Client: A phenylalanine on a strand of the plant protein arginine N-methyltransferase PRMT10 meets both a helix and a strand of my 75-residue minibinder.

The target sequence is: MASPASNGVPAVNGSVDKSVDFANYFCTYAFIYHQKEMLSDRVRMDAYYNAIFNNKHHFAGKVVLDVGTGSGILAIWSAQAGASKVYAVEATKMAEHAKALVHANNVEDIVQVIEGSMEEVSLPEKVDVIISEWMGYFLLRESMFDSVICARDRWLKPSGVIFFMAYAYGAWFRICMP

The starting binder is: SPPPRRKKFDPGSTSAEDLQALFLLRMLLRQMVRVDRAKGPVPIPSSILVKLPGNTIVEFDQAQLRRIADEIKAE

Computed backbone of the complex, before any changes:
């Protein structure tokens, strides 16, 4: 039986684009990471839900701006946490899906989905809370962060708060302005 | 599930929680510094809370945020 501890022996793969250890490419570590990632999607969604509902005093009776709403889920949860109004801005055709989900969750009287660039849309009022899902350096570019800063400068009331969701880490930030 | 435990960041700490929170905070502050340089001033917040997957919230006050941002600018 050949020794399985022969790590670091010359690569057995025939492809030069695979300069990494062959065992690591096909090994249980990569498989374990994929399994952990799949199982942790629920944990990350729970973290988003808990970010809003453990901070209900920031949402109840407040006006919320969701920058890059995507599916609309954070906007819907903000409404369910007691927000009096939610503006859910989305630049892509995902805005159509967000509108459908808002309707399906019976929060159309609170959540207004606005298709457009955050930098170009006009809101009828300043907001108490900005919320956004930040996936910047993973798959989405730095442009989402810039859009949130633009929204803060144009639309956030003094002493307003920003919640950034760090989906890839199962974490979030609460940013309190001076 | 139980509410997160909240603690203040300890700059002298080697605890996993403080180091993880600092790592995440630095990613955010690097973006703030980038925008500050490229598109105009980004004021330092009065505080930032970082919620970790281990159900702990680590709080950074404004003095700590300013110091860390200055360190990033010096890189």
């Amino acid at each position: 039986m050949a020794s399985p501890a022969s790590n670091g022996v010359p690569a057995v793969n025939g492809s030069v684009d695979k300069s990494v250890d062959f065992a690591n490419y096909f090994c249980t570590y990569a498989f374990i990471y994929h399994q952990k990632e799949m199982l942790s999607d629920r944990v990350r969604m729970d973290a988003y839900y808990n970010a809003i509902f453990n901070n209900k005093h920031h949402f109840a009776g407040k006006v919320v701006l969701d920058v890059g709403t995507g599916s609309g889920i954070l906007a819907i949860w903000s409404a369910q946490a007691g927000a009096s109004k939610v503006y859910a801005v989305e630049a892509t055709k995902m805005a159509e899906h967000a509108k459908a989900l808002v309707h399906a969750n019976n929060v159309e009287d609170i959540v207004q989905v606005i298709e457009g660039s955050m930098e170009e849309v006009s809101l009828p009022e300043k907001v108490d809370v900005i919320i956004s899902e930040w996936m910047g350096y993973f798959l989405l570019r730095e442009s989402m962060f810039d859009s949130v800063i633009c929204a803060r400068d144009r639309w956030l009331k003094p002493s307003g708060v920003i919640f950034f969701m760090a989906y890839a880490y199962g974490a979030w930030f609460r940013i309190c302005m001076p | 599930s139980p509410p997160p435990r909240r603690k203040k960041f300890d700059p002298g700490s080697t605890s996993a929680e403080d180091l993880q929170a600092l790592f995440l905070l630095r990613m955010l502050l690097r973006q703030m510094v980038r925008v500050d340089r490229a598109k105009g001033p980004v004021p330092i917040p009065s505080s930032i809370l970082v919620k970790l997957p281990g159900n702990t919230i680590v709080e950074f006050d404004q003095a700590q945020l300013r110091r860390i941002a200055d360190e990033i600018k010096a890189e």

How do they fit together?

Consultant: Every structure and outcome here comes from prediction, and none is measured. That phenylalanine is target F173. The binder's first helix lays L24, M27, L28 and M32 across a hydrophobic patch that includes target F145, Y169, F173 and I175. Its second strand, residues 46 to 51, pairs with the target backbone at W172, R174 and C176.

Client: What does L to R at position 52 do? This binder loop residue only grazes target G170.

Consultant: Computed binding goes up, and the mutant becomes the current lead. R52 brushes target G170 and A171, while binder P53 settles against G170 and binder L28 leaves target W134. The arginine touches so little that the benefit may come from how the loop sits.

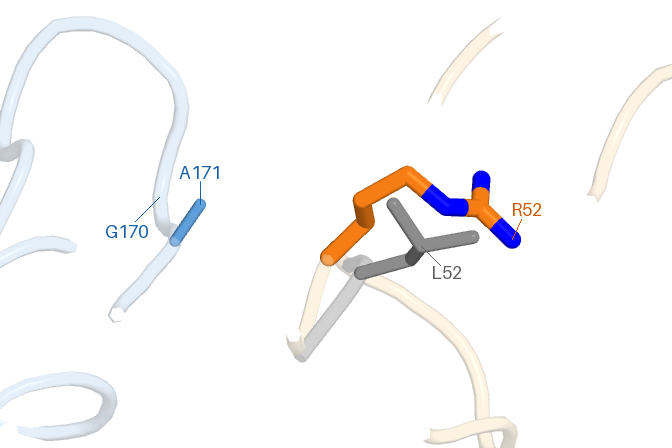
L to R at position 52 beside target G170 and A171, with the old side chain gray, the new one orange and target residues blue. The close-ups each come from a single predicted structure, whose polar contacts are dashed; only those that persist from model to model count as bonds in the text.

Client: How about L to A at position 25 with V to E at position 50? Binder L25 skims target F173, and V50 rests against it.

Consultant: The pair is predicted to be severely damaging, leaving no reliable bound arrangement. A charge in a hydrophobic contact is a plausible cause, but either change could be responsible.

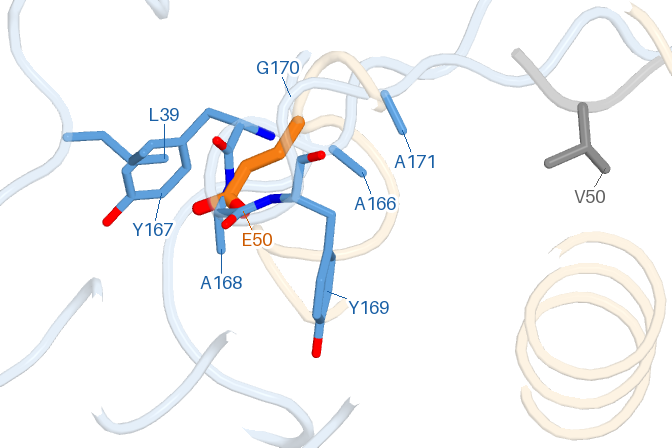
V to E at position 50, overlaid on the earlier pose near target L39 and A166 through A171.

Client: And L to E at position 49? The leucine lies against target R174, and their backbones hydrogen-bond.

Consultant: The modelled interaction gets weaker, so the current lead stays. E49 keeps both contacts and adds a salt bridge to R174, while binder M32 loses target I175. An exposed charge pair may not repay the cost of shedding water, though the contacts give no clear explanation.

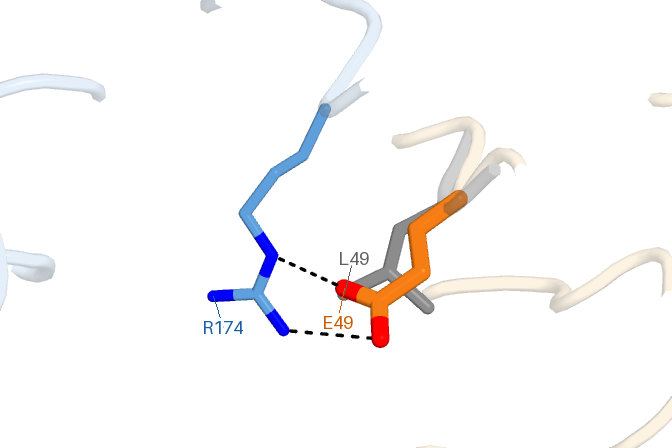
L to E at position 49, next to target R174.

Client: What about V to A at position 50 alone, where the valine meets target F173?

Consultant: Computed binding falls sharply, and the binder has no dependable placement. Valine's branched side chain suits a strand and can cover part of an aromatic ring. Alanine is probably too small to do that job.

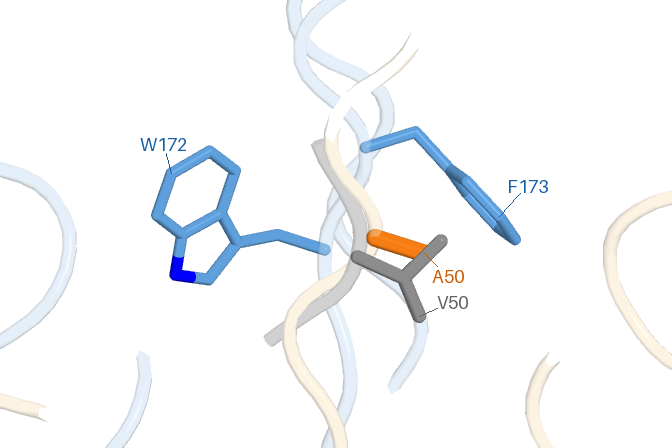
V to A at position 50, with target W172 and F173.

Client: Take S to V at position 47 with I to W at position 48. In the current lead, S47 pairs with the backbone of target C176, and I48 contacts target F173 and I175.

Consultant: The modelled interaction gets much weaker, with no convincing docked structure. Tryptophan may be too bulky for the space isoleucine fills, but its effect cannot be separated from the valine's.

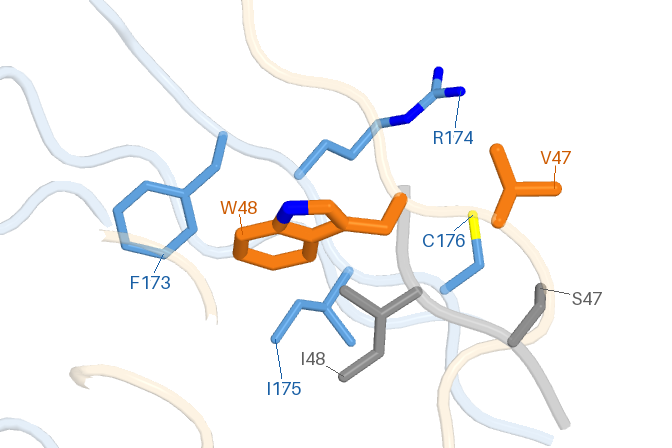
S to V at position 47 and I to W at position 48, along target F173 through C176.

Client: What happens with L to I at position 24, a helix residue sitting on target Y169 and F173?

Consultant: Computed binding goes down. I24 still reaches both rings, but binder M32 loses target I175. Isoleucine branches closer to the backbone, which may suit this helix and its packing less well.

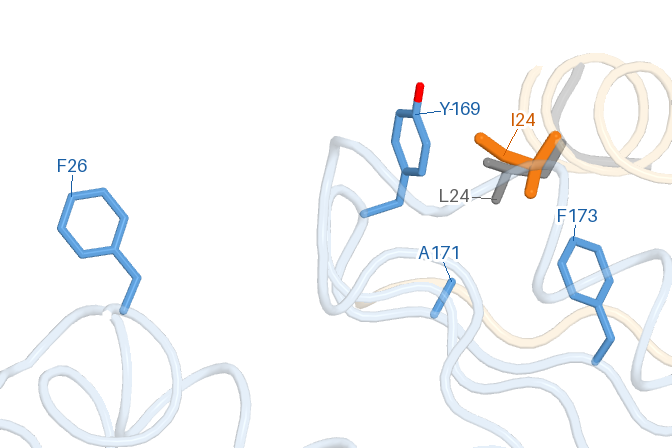
L to I at position 24, among target F26, Y169, A171 and F173.

Client: And L to Y at position 25, where leucine makes only glancing contact with target F173?

Consultant: That is predicted to be very damaging, and no trustworthy complex emerges. So light a contact does not explain it. Perhaps leucine helps hold the binder's own fold together, in a space too tight for a ring.

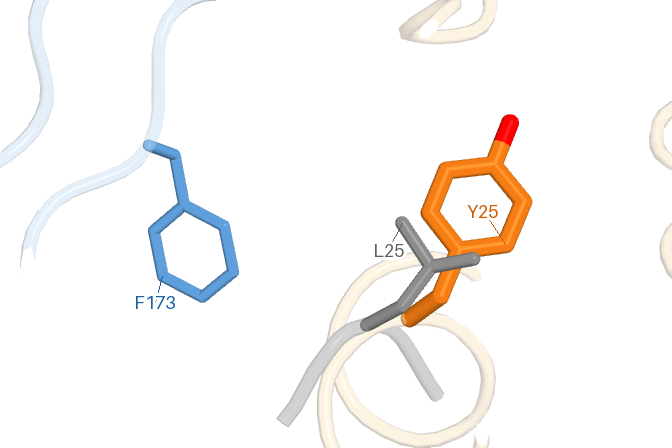
L to Y at position 25, overlaid on the earlier pose beside target F173.

Client: Consider R to V at position 34 with P to G at position 53. Binder R34 forms salt bridges with target E142 and D146, and P53 leans on target G170.

Consultant: Computed binding drops steeply. Neither new residue holds a steady contact, and the binder shifts: its L24 loses target F173, and its L28 loses target F145 and F164. New contacts from binder K39 and P45 apparently do not compensate. Lost charge pairing, a looser loop or both could be the cause.

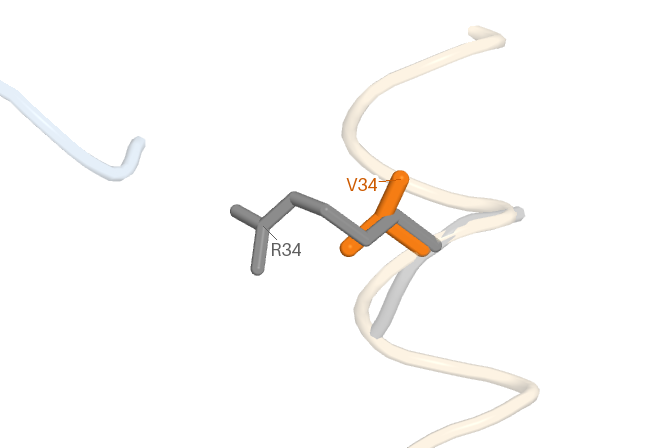
R to V at position 34, with the old binder overlaid on the new pose and no target residue near enough to draw.

Client: What if L to I at position 24 comes with S to G at position 46? L24 touches target Y169 and F173, while S46 hydrogen-bonds to the backbone of target C176 through both backbone and side chain.

Consultant: The modelled interaction is far weaker than the current lead's. I24 keeps both rings, binder M32 again loses target I175, and G46 retains only the backbone bond. Since I24 alone costs less, the missing hydroxyl or glycine's flexibility probably adds to the harm.

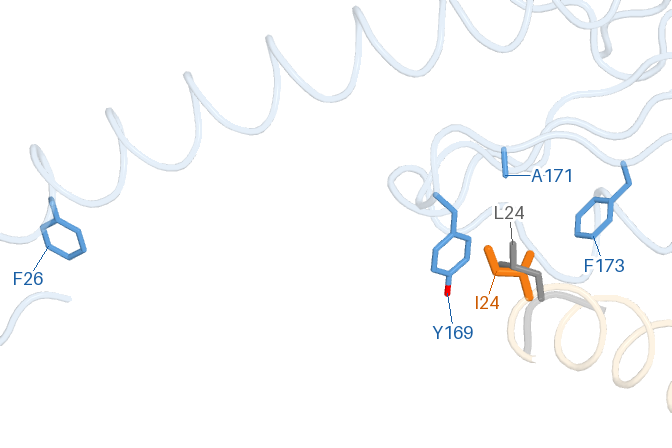
L to I at position 24 in the double mutant, with target F26, Y169, A171 and F173.

Client: How does P to S at position 43 fare with I to E at position 48? The proline just reaches target R152 and M177, and the isoleucine covers target F173 and I175.

Consultant: Together they are predicted to be highly damaging, and the binder cannot be placed with confidence. Burying a carboxylate against two hydrophobic residues is the likelier problem, although neither change is isolated.

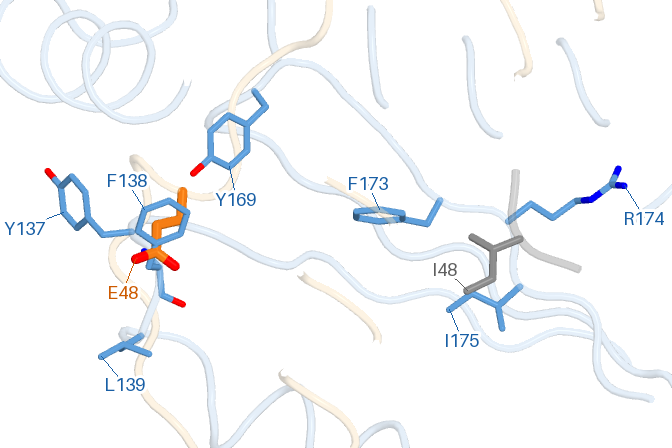
I to E at position 48, overlaid on the earlier pose near target residues including F138, F173 and I175.

Client: What about L to S at position 49 with Q to R at position 62? L49 lies along target R174, and Q62, in the second helix, grazes target P178.

Consultant: The modelled interaction gets stronger, and both changes join R52 in the current lead. S49 keeps the contacts with R174 and adds a hydrogen bond, while R62 still only grazes P178. Binder V35 gains target I149, and binder D36 forms a salt bridge with target R152, albeit near the like-charged D153. Binder M32 loses target I175, and binder K39 loses its bridge to target D146. A short polar side chain may suit R174, but the credit belongs to the pair.

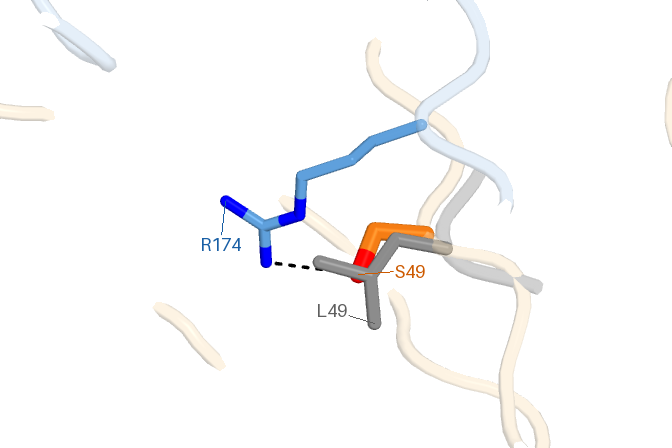
L to S at position 49, beside target R174.

Client: And L to P at position 24 with Q to H at position 31? L24 contacts target Y169 and F173, and Q31 contacts target F145.

Consultant: Computed binding goes down, so neither is kept. H31 holds F145 and adds target W134 and E142, but P24 loses Y169. That loss, or proline's tendency to disturb helices, may outweigh the added contacts.

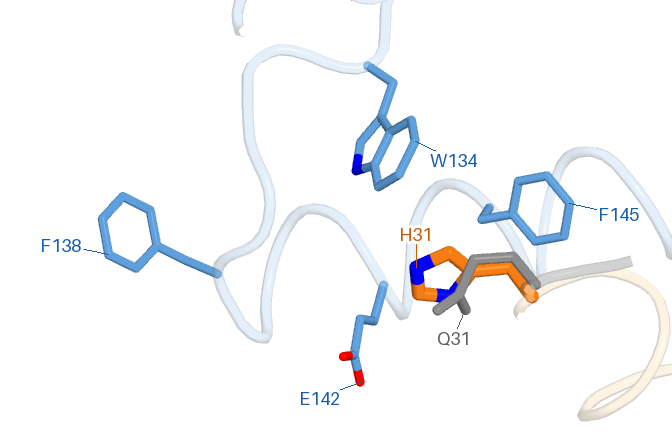
Q to H at position 31, with target W134, F138, E142 and F145.

Client: What comes of L to F at position 25 with R to I at position 62? The old residues lightly touch target F173 and P178, respectively.

Consultant: There is a large loss in computed binding, with no reliable pose. It echoes tyrosine at position 25, suggesting that rings fit poorly there, though I62 may contribute.

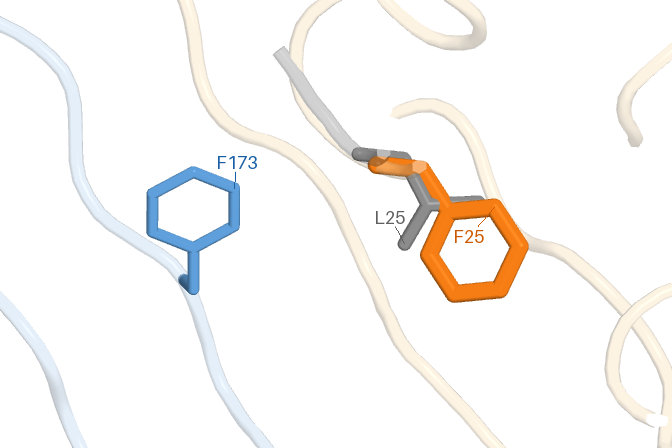
L to F at position 25, overlaid on the earlier pose near target F173.

Client: Take P to K at position 43 with K to G at position 51. P43 skims target R152, while K51 lies on target W172 and pairs with its backbone.

Consultant: This mutant is predicted to be advantageous and becomes the current lead. K43 forms a salt bridge with target D153 and rests against R152 despite their like charges. G51 keeps only the backbone bond, while binder R52 settles on target A171 and binder P53 on target A47. The new charge pair, a better seated loop or both may explain the gain.

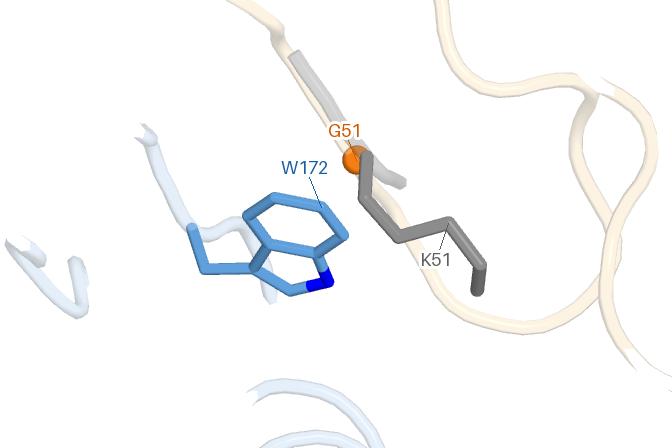
K to G at position 51, beside target W172.

Client: What about S to Y at position 46, where serine makes two kinds of hydrogen bond to target C176?

Consultant: The modelled interaction weakens greatly. Y46 keeps the backbone bond and spreads over target C176, M177 and P178, but the side-chain bond is gone. Despite some gains elsewhere, binder L28, Q31 and M32 all lose target F145. The large ring may pull the binder into a position that unseats its helix.

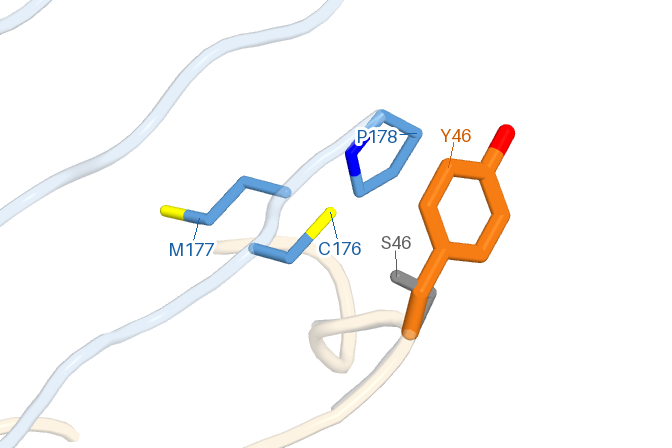
S to Y at position 46 near target C176, M177 and P178, with the old binder overlaid on the new pose.

Client: And G to M at position 51? Glycine offers target W172 just a backbone hydrogen bond.

Consultant: It is predicted to be tolerated, with about the same computed binding, so the current lead keeps glycine. M51 retains the bond and adds packing against W172, but binder V35, R52 and P53 lose target F145, A171 and A47, respectively. The gain and losses may simply cancel.

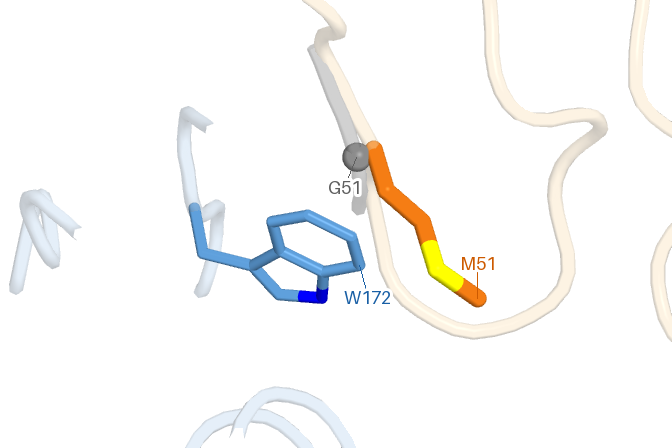
G to M at position 51, next to target W172.

Client: How about L to Y at position 24 with V to S at position 50? Both old residues touch target F173, and L24 also meets target Y169.

Consultant: Computed binding plunges, and no credible complex forms in the model. Serine may fall short as alanine does at position 50, and tyrosine may crowd the patch, but their shares are unknown.

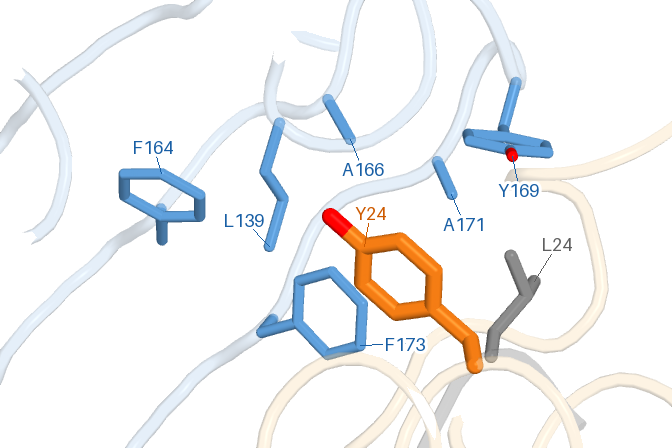
L to Y at position 24, overlaid on the earlier pose among target residues including F164, Y169 and F173.

Client: Which design comes out best overall?

Consultant: The current lead, whose predicted binding is far stronger than the starting binder's, with a confidently modelled interface. It carries P to K at position 43, L to S at position 49, K to G at position 51, L to R at position 52 and Q to R at position 62.

Its sequence is: SPPPRRKKFDPGSTSAEDLQALFLLRMLLRQMVRVDRAKGPVKIPSSISVGRPGNTIVEFDRAQLRRIADEIKAE

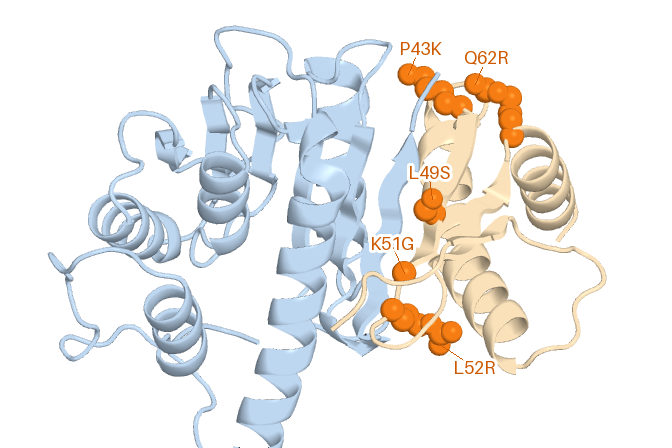
The whole final complex, with the target pale blue, the binder pale orange and side chains that differ from the start as orange spheres.

Client: So what does this target want from a binder?

Consultant: The predictions favor medium-sized aliphatic side chains around target F173, supplied by binder L24, L28, I48 and V50, with L25 alongside and the helix seated on target F145. They favor a strand paired with target W172 through C176, including a small hydrogen-bonding serine at binder position 46. Position 51 accepts glycine or methionine.

At the rim, the best model pairs binder R34 with target D146, K43 with target D153 and S49 with target R174, though none of these residues is tested alone. Arginine at binder position 52 is favored by itself.

The predictions argue against shrinking V50, putting isoleucine at 24 or glutamate at 49, and placing rings at 25 or 46. Less directly, they disfavor acids at 48 or 50 and extra bulk at 48. Added contacts appear useful only while the hydrophobic center and the strand pairing stay in place.